# Reading a minibinder interface on a Csu type fimbrial protein

The target is a Csu type fimbrial protein from Collimonas, and the sequence used here may be a single domain of it. Its binding site is made of β-strands and their adjoining loops.

Target sequence: MKYTPGYLSNAGVMAFATVAATALAASDKAAVKASVAANCTIVVVGELNFGALDQSSNESTATGSVFYWCTKGTPYTITLDNGENYDAGSAKRQMKQLGGPGLLPYQLSIDKESGIGNGLPVNARAVLSGTIFGHDIRSSVAADYVDNVTVTIEP

Starting binder, 89 residues: SKEFRKAFEEMLKELEKEFGYKIELEKNFKKYLENMPEEMQEKFKIFMKSVLKQVLEEKKEKGEKEGIRLYMPESGGEEPTIHIPYPDN

Predicted structure:
């Protein structure tokens, strides 16, 4: 019938209204607050272009630059996703053949994963390094391969 | 402002002449320049000139022939990406 047990649940079905916050809301002081928004922007990401791959080589390498700025004094991190063709079994990024099923494993790293912003006009640079091993070159179909890796900077 | 974008484009033309590379400026980067707060404009131009000189010097040292593309993600959430081509040579 109409019997409702008095108890408190996280879902907020019933709450005891002895909220001590009501007494705290009687505070006589106002805080004056301001903040400057921390800000980071990646401005240029160069393509990582391995060029024509030499099947006789042990490896092919490429570098690319990430240029960015963050507001002065702002700590930040830079992360890379795994690309669009990551293979969890081998834990490798892969490029995908344009117009076909082929995959080409590669390694990708960045030399800087965190820092403190220096503010404009100081340029900041992180270096991407990519590697394709020779055995993967030799076992791949001759074709154009591409991948997309998202670079993120967060304050 | 459009005035700042044009000044920035003039800087790009000077760099193209100096280094012999094309610098493509995409639509969303143009919008970013036009919407830049006035107090940021000169500092950003100095920053970008320094960045682009470094990029162009590196390309010249490596003997690379291709130009540069300047772009930003579309408003509403695209992140910068790295395109990794495999040329057919």

All structures and effects on binding described here are presumably sensible estimates from computer modelling, and none has been measured.

The starting binder covers two patches. Its third helix lies against target Val43, Phe67 to Trp69, the Leu120 to Asn123 loop and Arg125. Its third strand pairs with the target strand running from Tyr145 to Val151. Each candidate carries mutations made on the template, the best design up to that point.

## V51T/E74G/S75T

The binder is altered by V51T/E74G/S75T, and its predicted grip tightens. In the helix, Thr51 keeps the valine's contact with target Phe67 and adds a hydrogen bond to target Asn123, while binder Ser50 loses its bond to that residue. Threonine has valine's shape plus a hydroxyl, which plausibly suits a spot between a ring and an amide.

Binder loop positions 74 and 75 had no steady contacts. Now Gly74 forms a backbone hydrogen bond with target Ile42, and Thr75 grazes target Cys40. The pose also shifts, so no one mutation can take the credit. This candidate becomes the template.

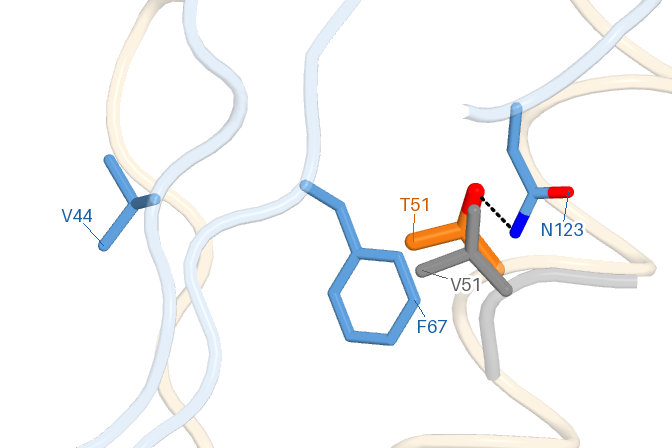
V51T beside target Val44, Phe67 and Asn123, with the old side chain gray, the new one orange and target residues blue. Each close-up shows one of several predicted models, with close polar atoms joined by dashes; some don't hold up in repeat predictions, and the text doesn't count them.

## F47H/Q54N

When F47H/Q54N is introduced, the complex is predicted to be far weaker. Binder Phe47 sits at the heart of the helix interface, against target Val43, Tyr68, Trp69 and the Leu120 to Asn123 loop, while binder Gln54 rests on target Phe67. The variant has no reliable placement. A smaller, more polar histidine probably fills this largely hydrophobic pocket poorly, though shortening residue 54 may contribute.

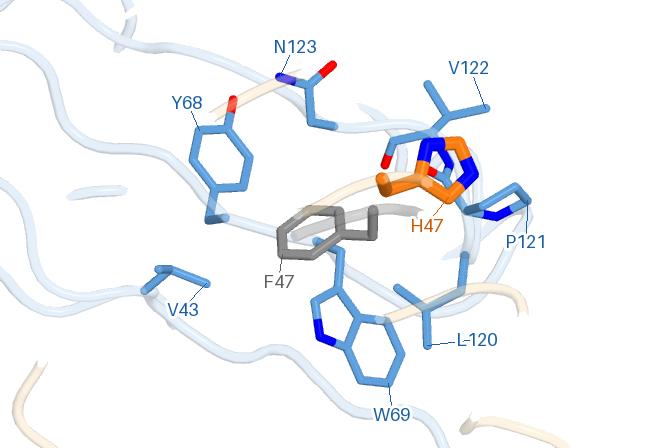
F47H overlaid on the template's pose, with target Val43, Tyr68, Trp69 and Leu120 to Asn123.

## F47G/I84E/D88T

The F47G/I84E/D88T variant, built from the template, is predicted to be a much weaker binder, and its position on the target is uncertain. Glycine removes the Phe47 ring altogether. Glutamate puts a charge where binder Ile84 nestled among target Phe50, Leu53, Met95, Ile132 and Tyr145. Either could be costly enough to mask any benefit from removing binder Asp88's charge near target Asp144.

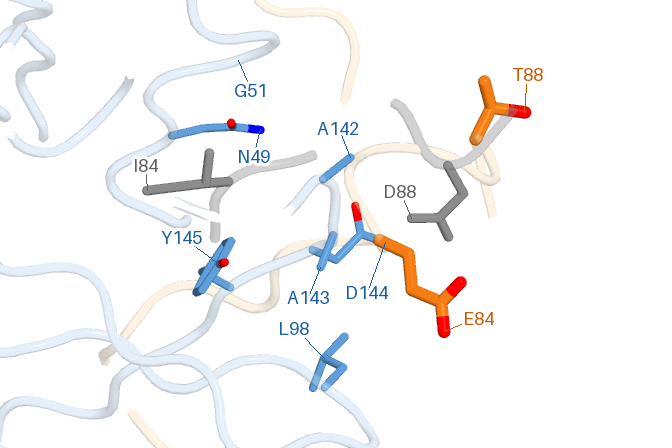
I84E and D88T overlaid on the template's pose, near target Asn49, Leu98, Asp144 and Tyr145.

## E58Q

Altering the binder by E58Q greatly loosens its predicted grip. In the helix, Glu58 forms a salt bridge with target Arg125 and a hydrogen bond with target Ser65. Glutamine is nearly the same size and can still hydrogen bond, yet the variant finds no convincing pose. Since this mutation stands alone, the negative charge is very likely what matters.

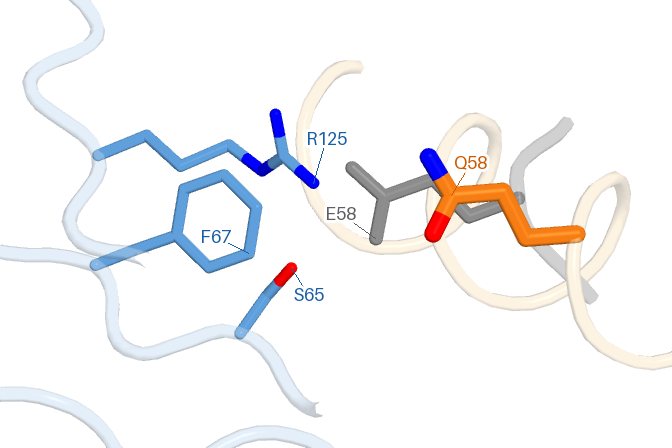
E58Q with target Ser65, Phe67 and Arg125.

## H83D/P85E/D88E

With H83D/P85E/D88E, the modelled complex is far weaker. Binder His83 makes backbone hydrogen bonds with target Leu48 and Phe50 and leans on Val146. Binder Pro85 touches target Asn49 and Gly51, and binder Asp88 is already close to target Asp144. The variant cannot be placed with confidence. Its added acids would face target Glu47, Asp144 and Asp147, so repulsion is a reasonable explanation.

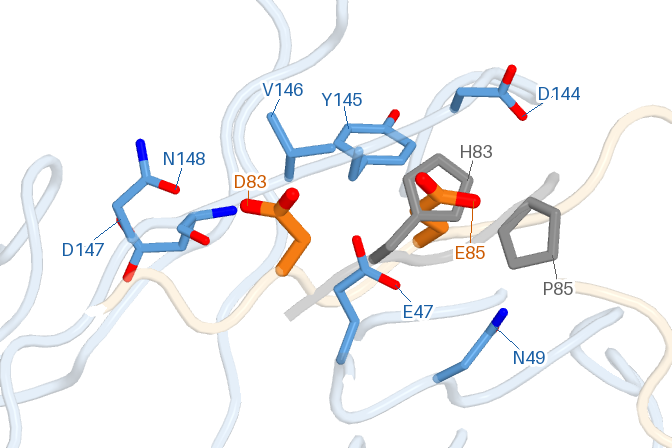
H83D and P85E near target Glu47, Asn49, Asp144, Val146 and Asp147.

## K43D

The K43D variant is predicted to be a stronger binder than the template. Both lysine and aspartate at this helix position lie against target Leu120 and Pro121, so the local contacts do not explain the gain. Farther away, binder Pro73 now meets target Val43, and binder Thr75 gains a backbone hydrogen bond with target Ile153. Asp43 is carried forward.

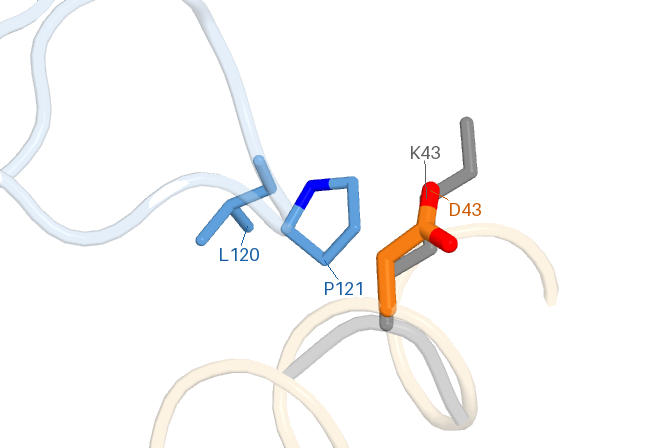
K43D next to target Leu120 and Pro121.

## M48L/P87K

The binder is changed by M48L/P87K, and its expected hold loosens. Binder Met48 rests against target Val43, whereas leucine only brushes Val43 and Val44. In the loop after the strand, Pro87 touches target Ala52, but lysine finds no lasting partner. Binder Met40, Thr75 and Ile82 also lose contacts. Methionine's flexible reach may suit this spot better, although the two mutations cannot be separated.

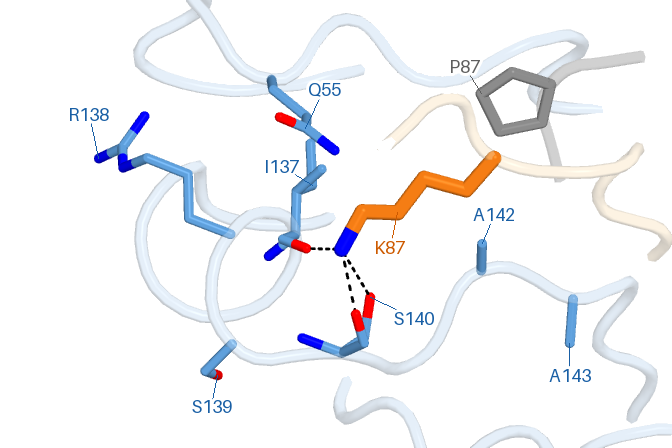
P87K with target Gln55, Ile137 to Ser140, Ala142 and Ala143.

## D43V/T75F/P85V

Once D43V/T75F/P85V is introduced, the predicted complex is much weaker, with no dependable pose. In the template, binder Asp43 contacts target Leu120 and Pro121, Thr75 bonds through its backbone to target Ile153, and Pro85 lightly touches target Asn49, Gly51 and Asp144. These contacts identify no single cause. A bulky ring in one loop and a lost proline in another might disturb the backbone.

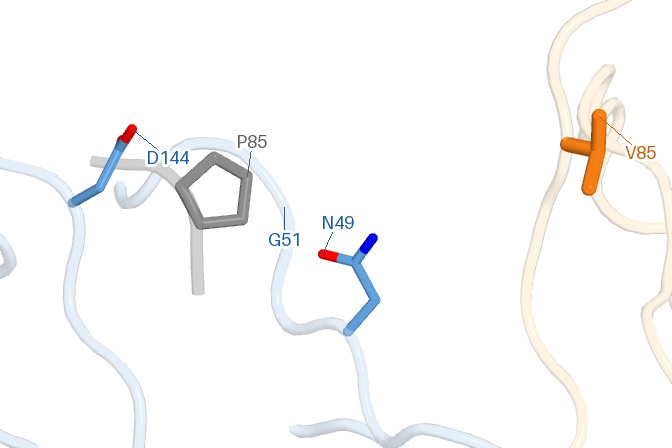
P85V overlaid on the template's pose, near target Asn49, Gly51 and Asp144.

## M40S/H83Y

Built from the template, M40S/H83Y is a far weaker binder in the prediction. Binder Met40 reaches from the helix to target Trp69 and Leu120, and the short, polar serine holds neither. On the strand, Tyr83 retains the histidine's contact with target Val146 but loses that with Glu47. The loop contacts gained with K43D also disappear. Losing methionine's hydrophobic cover is a plausible cause, but tyrosine may share the blame.

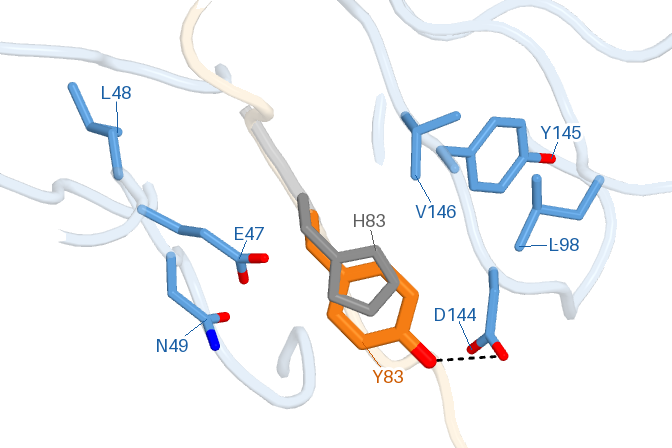
H83Y among target Glu47, Leu48, Asn49 and Asp144 to Val146.

## Q54F/G74L

Altered by Q54F/G74L, the binder has a far looser predicted grip. Phe54 keeps the glutamine's contact with target Phe67 and extends to Arg125, while Leu74 loses the glycine's backbone bond to target Ile42. The pose shifts. Some new contacts form, but binder Glu58 and Lys62 lose their hydrogen bonds to target Ser65 and Thr63. The ring may crowd this polar corner, or leucine may restrict the loop.

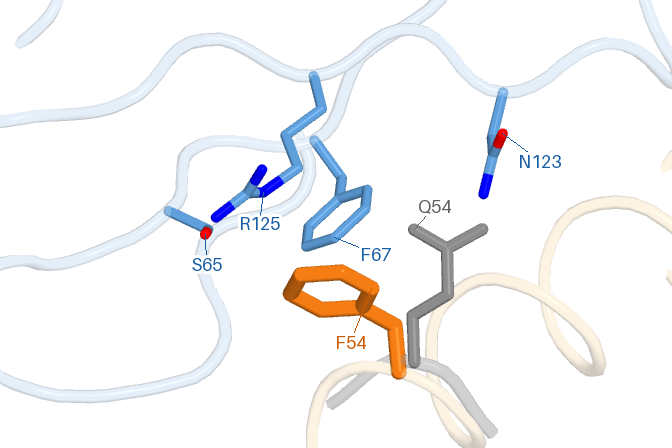
Q54F with target Ser65, Phe67, Asn123 and Arg125.

## L15F

When L15F is introduced, the computed complex is tighter. Position 15 lies in the binder's first helix, and neither side chain has a steady target contact. The effect is presumably indirect, perhaps through the binder's own packing.

Elsewhere, binder Gln54 gains a hydrogen bond to target Asn123, and binder Tyr71 gains a backbone bond with target Val43. Binder Pro73 moves from target Val43 to Thr41, while binder Gly74 and Phe47 lose their links to target Ile42 and Val122, respectively. This candidate is the new template.

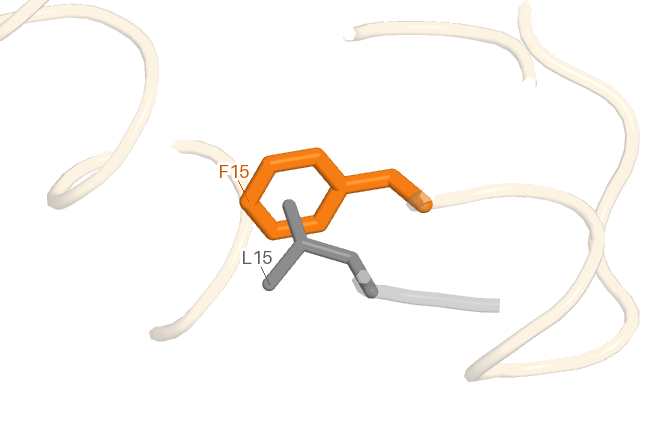
L15F, with no target residue near enough to be drawn.

## T51Y/E79Y

The T51Y/E79Y variant is expected to bind far more weakly than the template, and it has no well-defined position. Binder Thr51 touches target Phe67 and hydrogen bonds to Asn123, while binder Glu79 lies against target Thr150. Valine and threonine both fit at 51, so tyrosine may simply be too large, though the mutation at 79 is not ruled out.

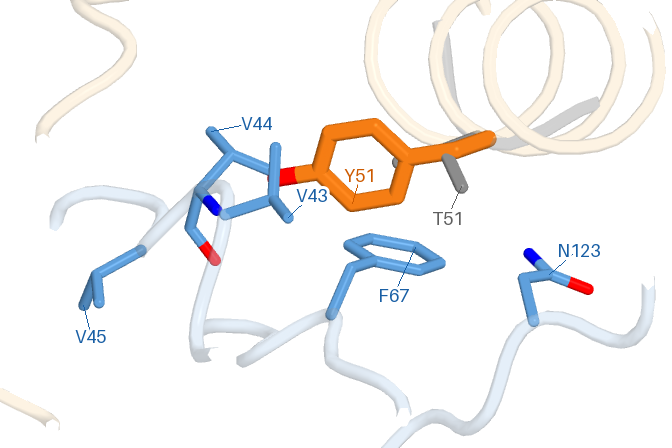
T51Y overlaid on the template's pose, with target Val43 to Val45, Phe67 and Asn123.

## H83E

Changing the binder by H83E sharply loosens its modelled grip. Binder His83 contacts target Val146 and hydrogen bonds to Asn148. Glutamate loses both interactions and sits close to the like charge of target Glu47, although the backbone bond with Leu48 survives. The pose shifts, and binder Phe44, Glu58 and Tyr71 lose contacts. This single mutation supports the earlier suspicion that an acid is unwelcome here.

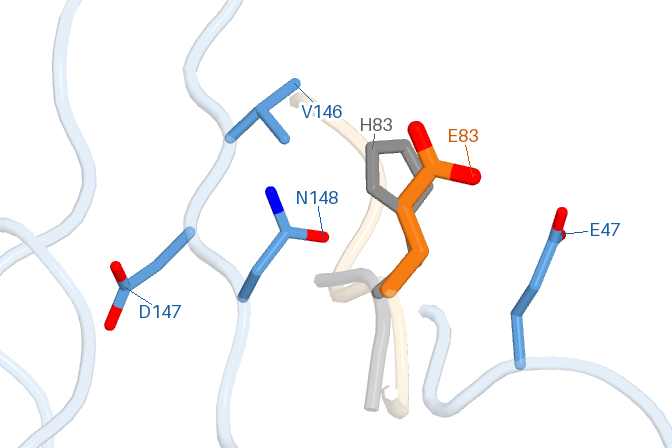
H83E beside target Glu47, Val146, Asp147 and Asn148.

## E66R/I84T

With E66R/I84T introduced, the predicted complex is tighter. Binder Glu66, in a loop, only skimmed target Glu47, whereas arginine lies along it and forms a salt bridge. On the strand, Thr84 gives up the isoleucine's contact with target Phe50 but keeps Leu48, Met95 and Tyr106. It also preserves the backbone pairing with target Asp147 and adds a hydrogen bond to that residue's backbone.

Both mutations make chemical sense, and neither is tested alone. There are apparent costs too: binder Asp88 comes near target Glu47, and binder His83 and Tyr86 lose contacts. The candidate becomes the template.

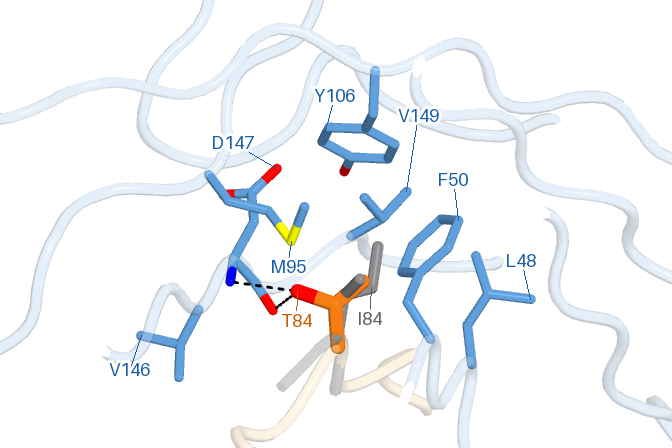
I84T with target Leu48, Phe50, Met95, Tyr106 and Asp147.

## E58K/Y71F

Built from the template, the E58K/Y71F variant is a much weaker predicted binder. Lys58 loses the glutamate's bonds to target Ser65 and Arg125 and only grazes Thr63. Phe71 loses the tyrosine's contact and backbone bond with target Val43. The pose shifts, and binder Lys62 lets go of target Thr63. Given E58Q, the charge reversal could well be enough to explain this.

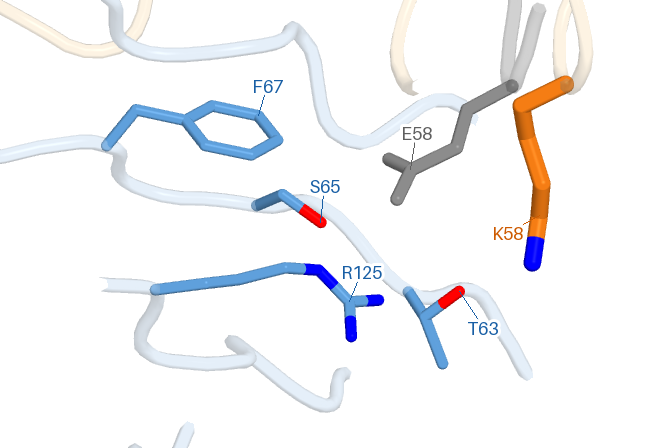
E58K with target Thr63, Ser65, Phe67 and Arg125.

## D43E/E58Y

The binder is altered by D43E/E58Y, and its predicted hold becomes far looser. Glu43 touches target Leu120 and Pro121 just as aspartate did, but Tyr58 keeps no steady contact in place of the bonds to Ser65 and Arg125. Again the pose shifts and binder Lys62 loses its hydrogen bond. The missing salt bridge is the likelier cause.

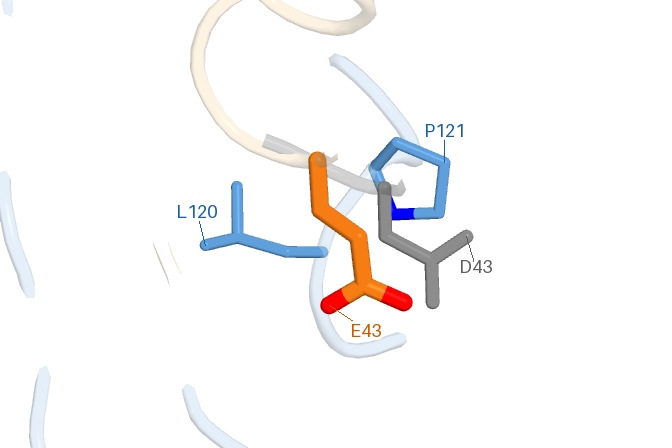
D43E next to target Leu120 and Pro121.

## The resulting design

The best design overall is the E66R/I84T candidate, which carries L15F/K43D/V51T/E66R/E74G/S75T/I84T relative to the start. It is predicted to bind far better than the starting binder, and its interface is modelled with confidence.

Final sequence: SKEFRKAFEEMLKEFEKEFGYKIELEKNFKKYLENMPEEMQEDFKIFMKSTLKQVLEEKKEKGEKRGIRLYMPGTGGEEPTIHTPYPDN

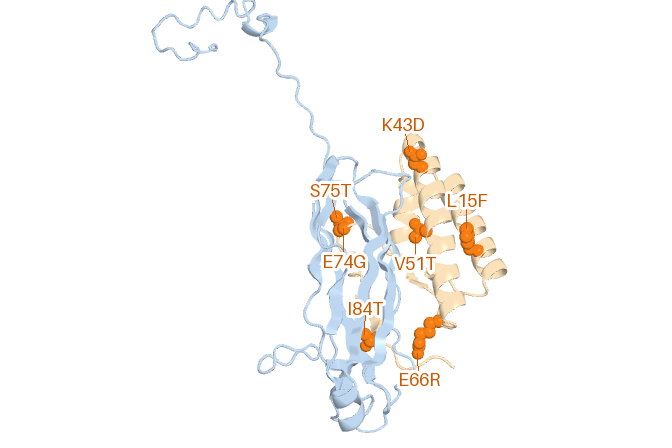
The final complex, with the target pale blue, the binder pale orange and side chains that differ from the start as orange spheres.

## What this target wants from a binder

Along the helix, the predictions favor hydrophobic side chains over target Val43, Trp69, Leu120 and Pro121, with binder Phe47 at the centre and Met40 and Met48 nearby. They favor a small residue such as threonine at 51 and glutamine at 54, both able to touch target Phe67 and hydrogen bond to Asn123. The clearest preference is glutamate at 58, facing target Arg125 and Ser65, since every candidate that replaces it fares far worse.

Along the strand, the predictions favor backbone pairing with target Asp147, Val149 and Val151, supported by hydrophobic Pro80 and Ile82, histidine at 83, and a compact, uncharged residue at 84. Thr84 is favored together with Arg66, which complements target Glu47. Phe15 and Asp43 also help in the models, for reasons their own contacts do not reveal.

The predictions argue against an acid at 83 and against losing the charge at 58. Less firmly, because these changes come with others, they discourage small or polar residues at 40 and 47, bulky ones at 51, 54, 74 and 75, and acids at 84 and 85.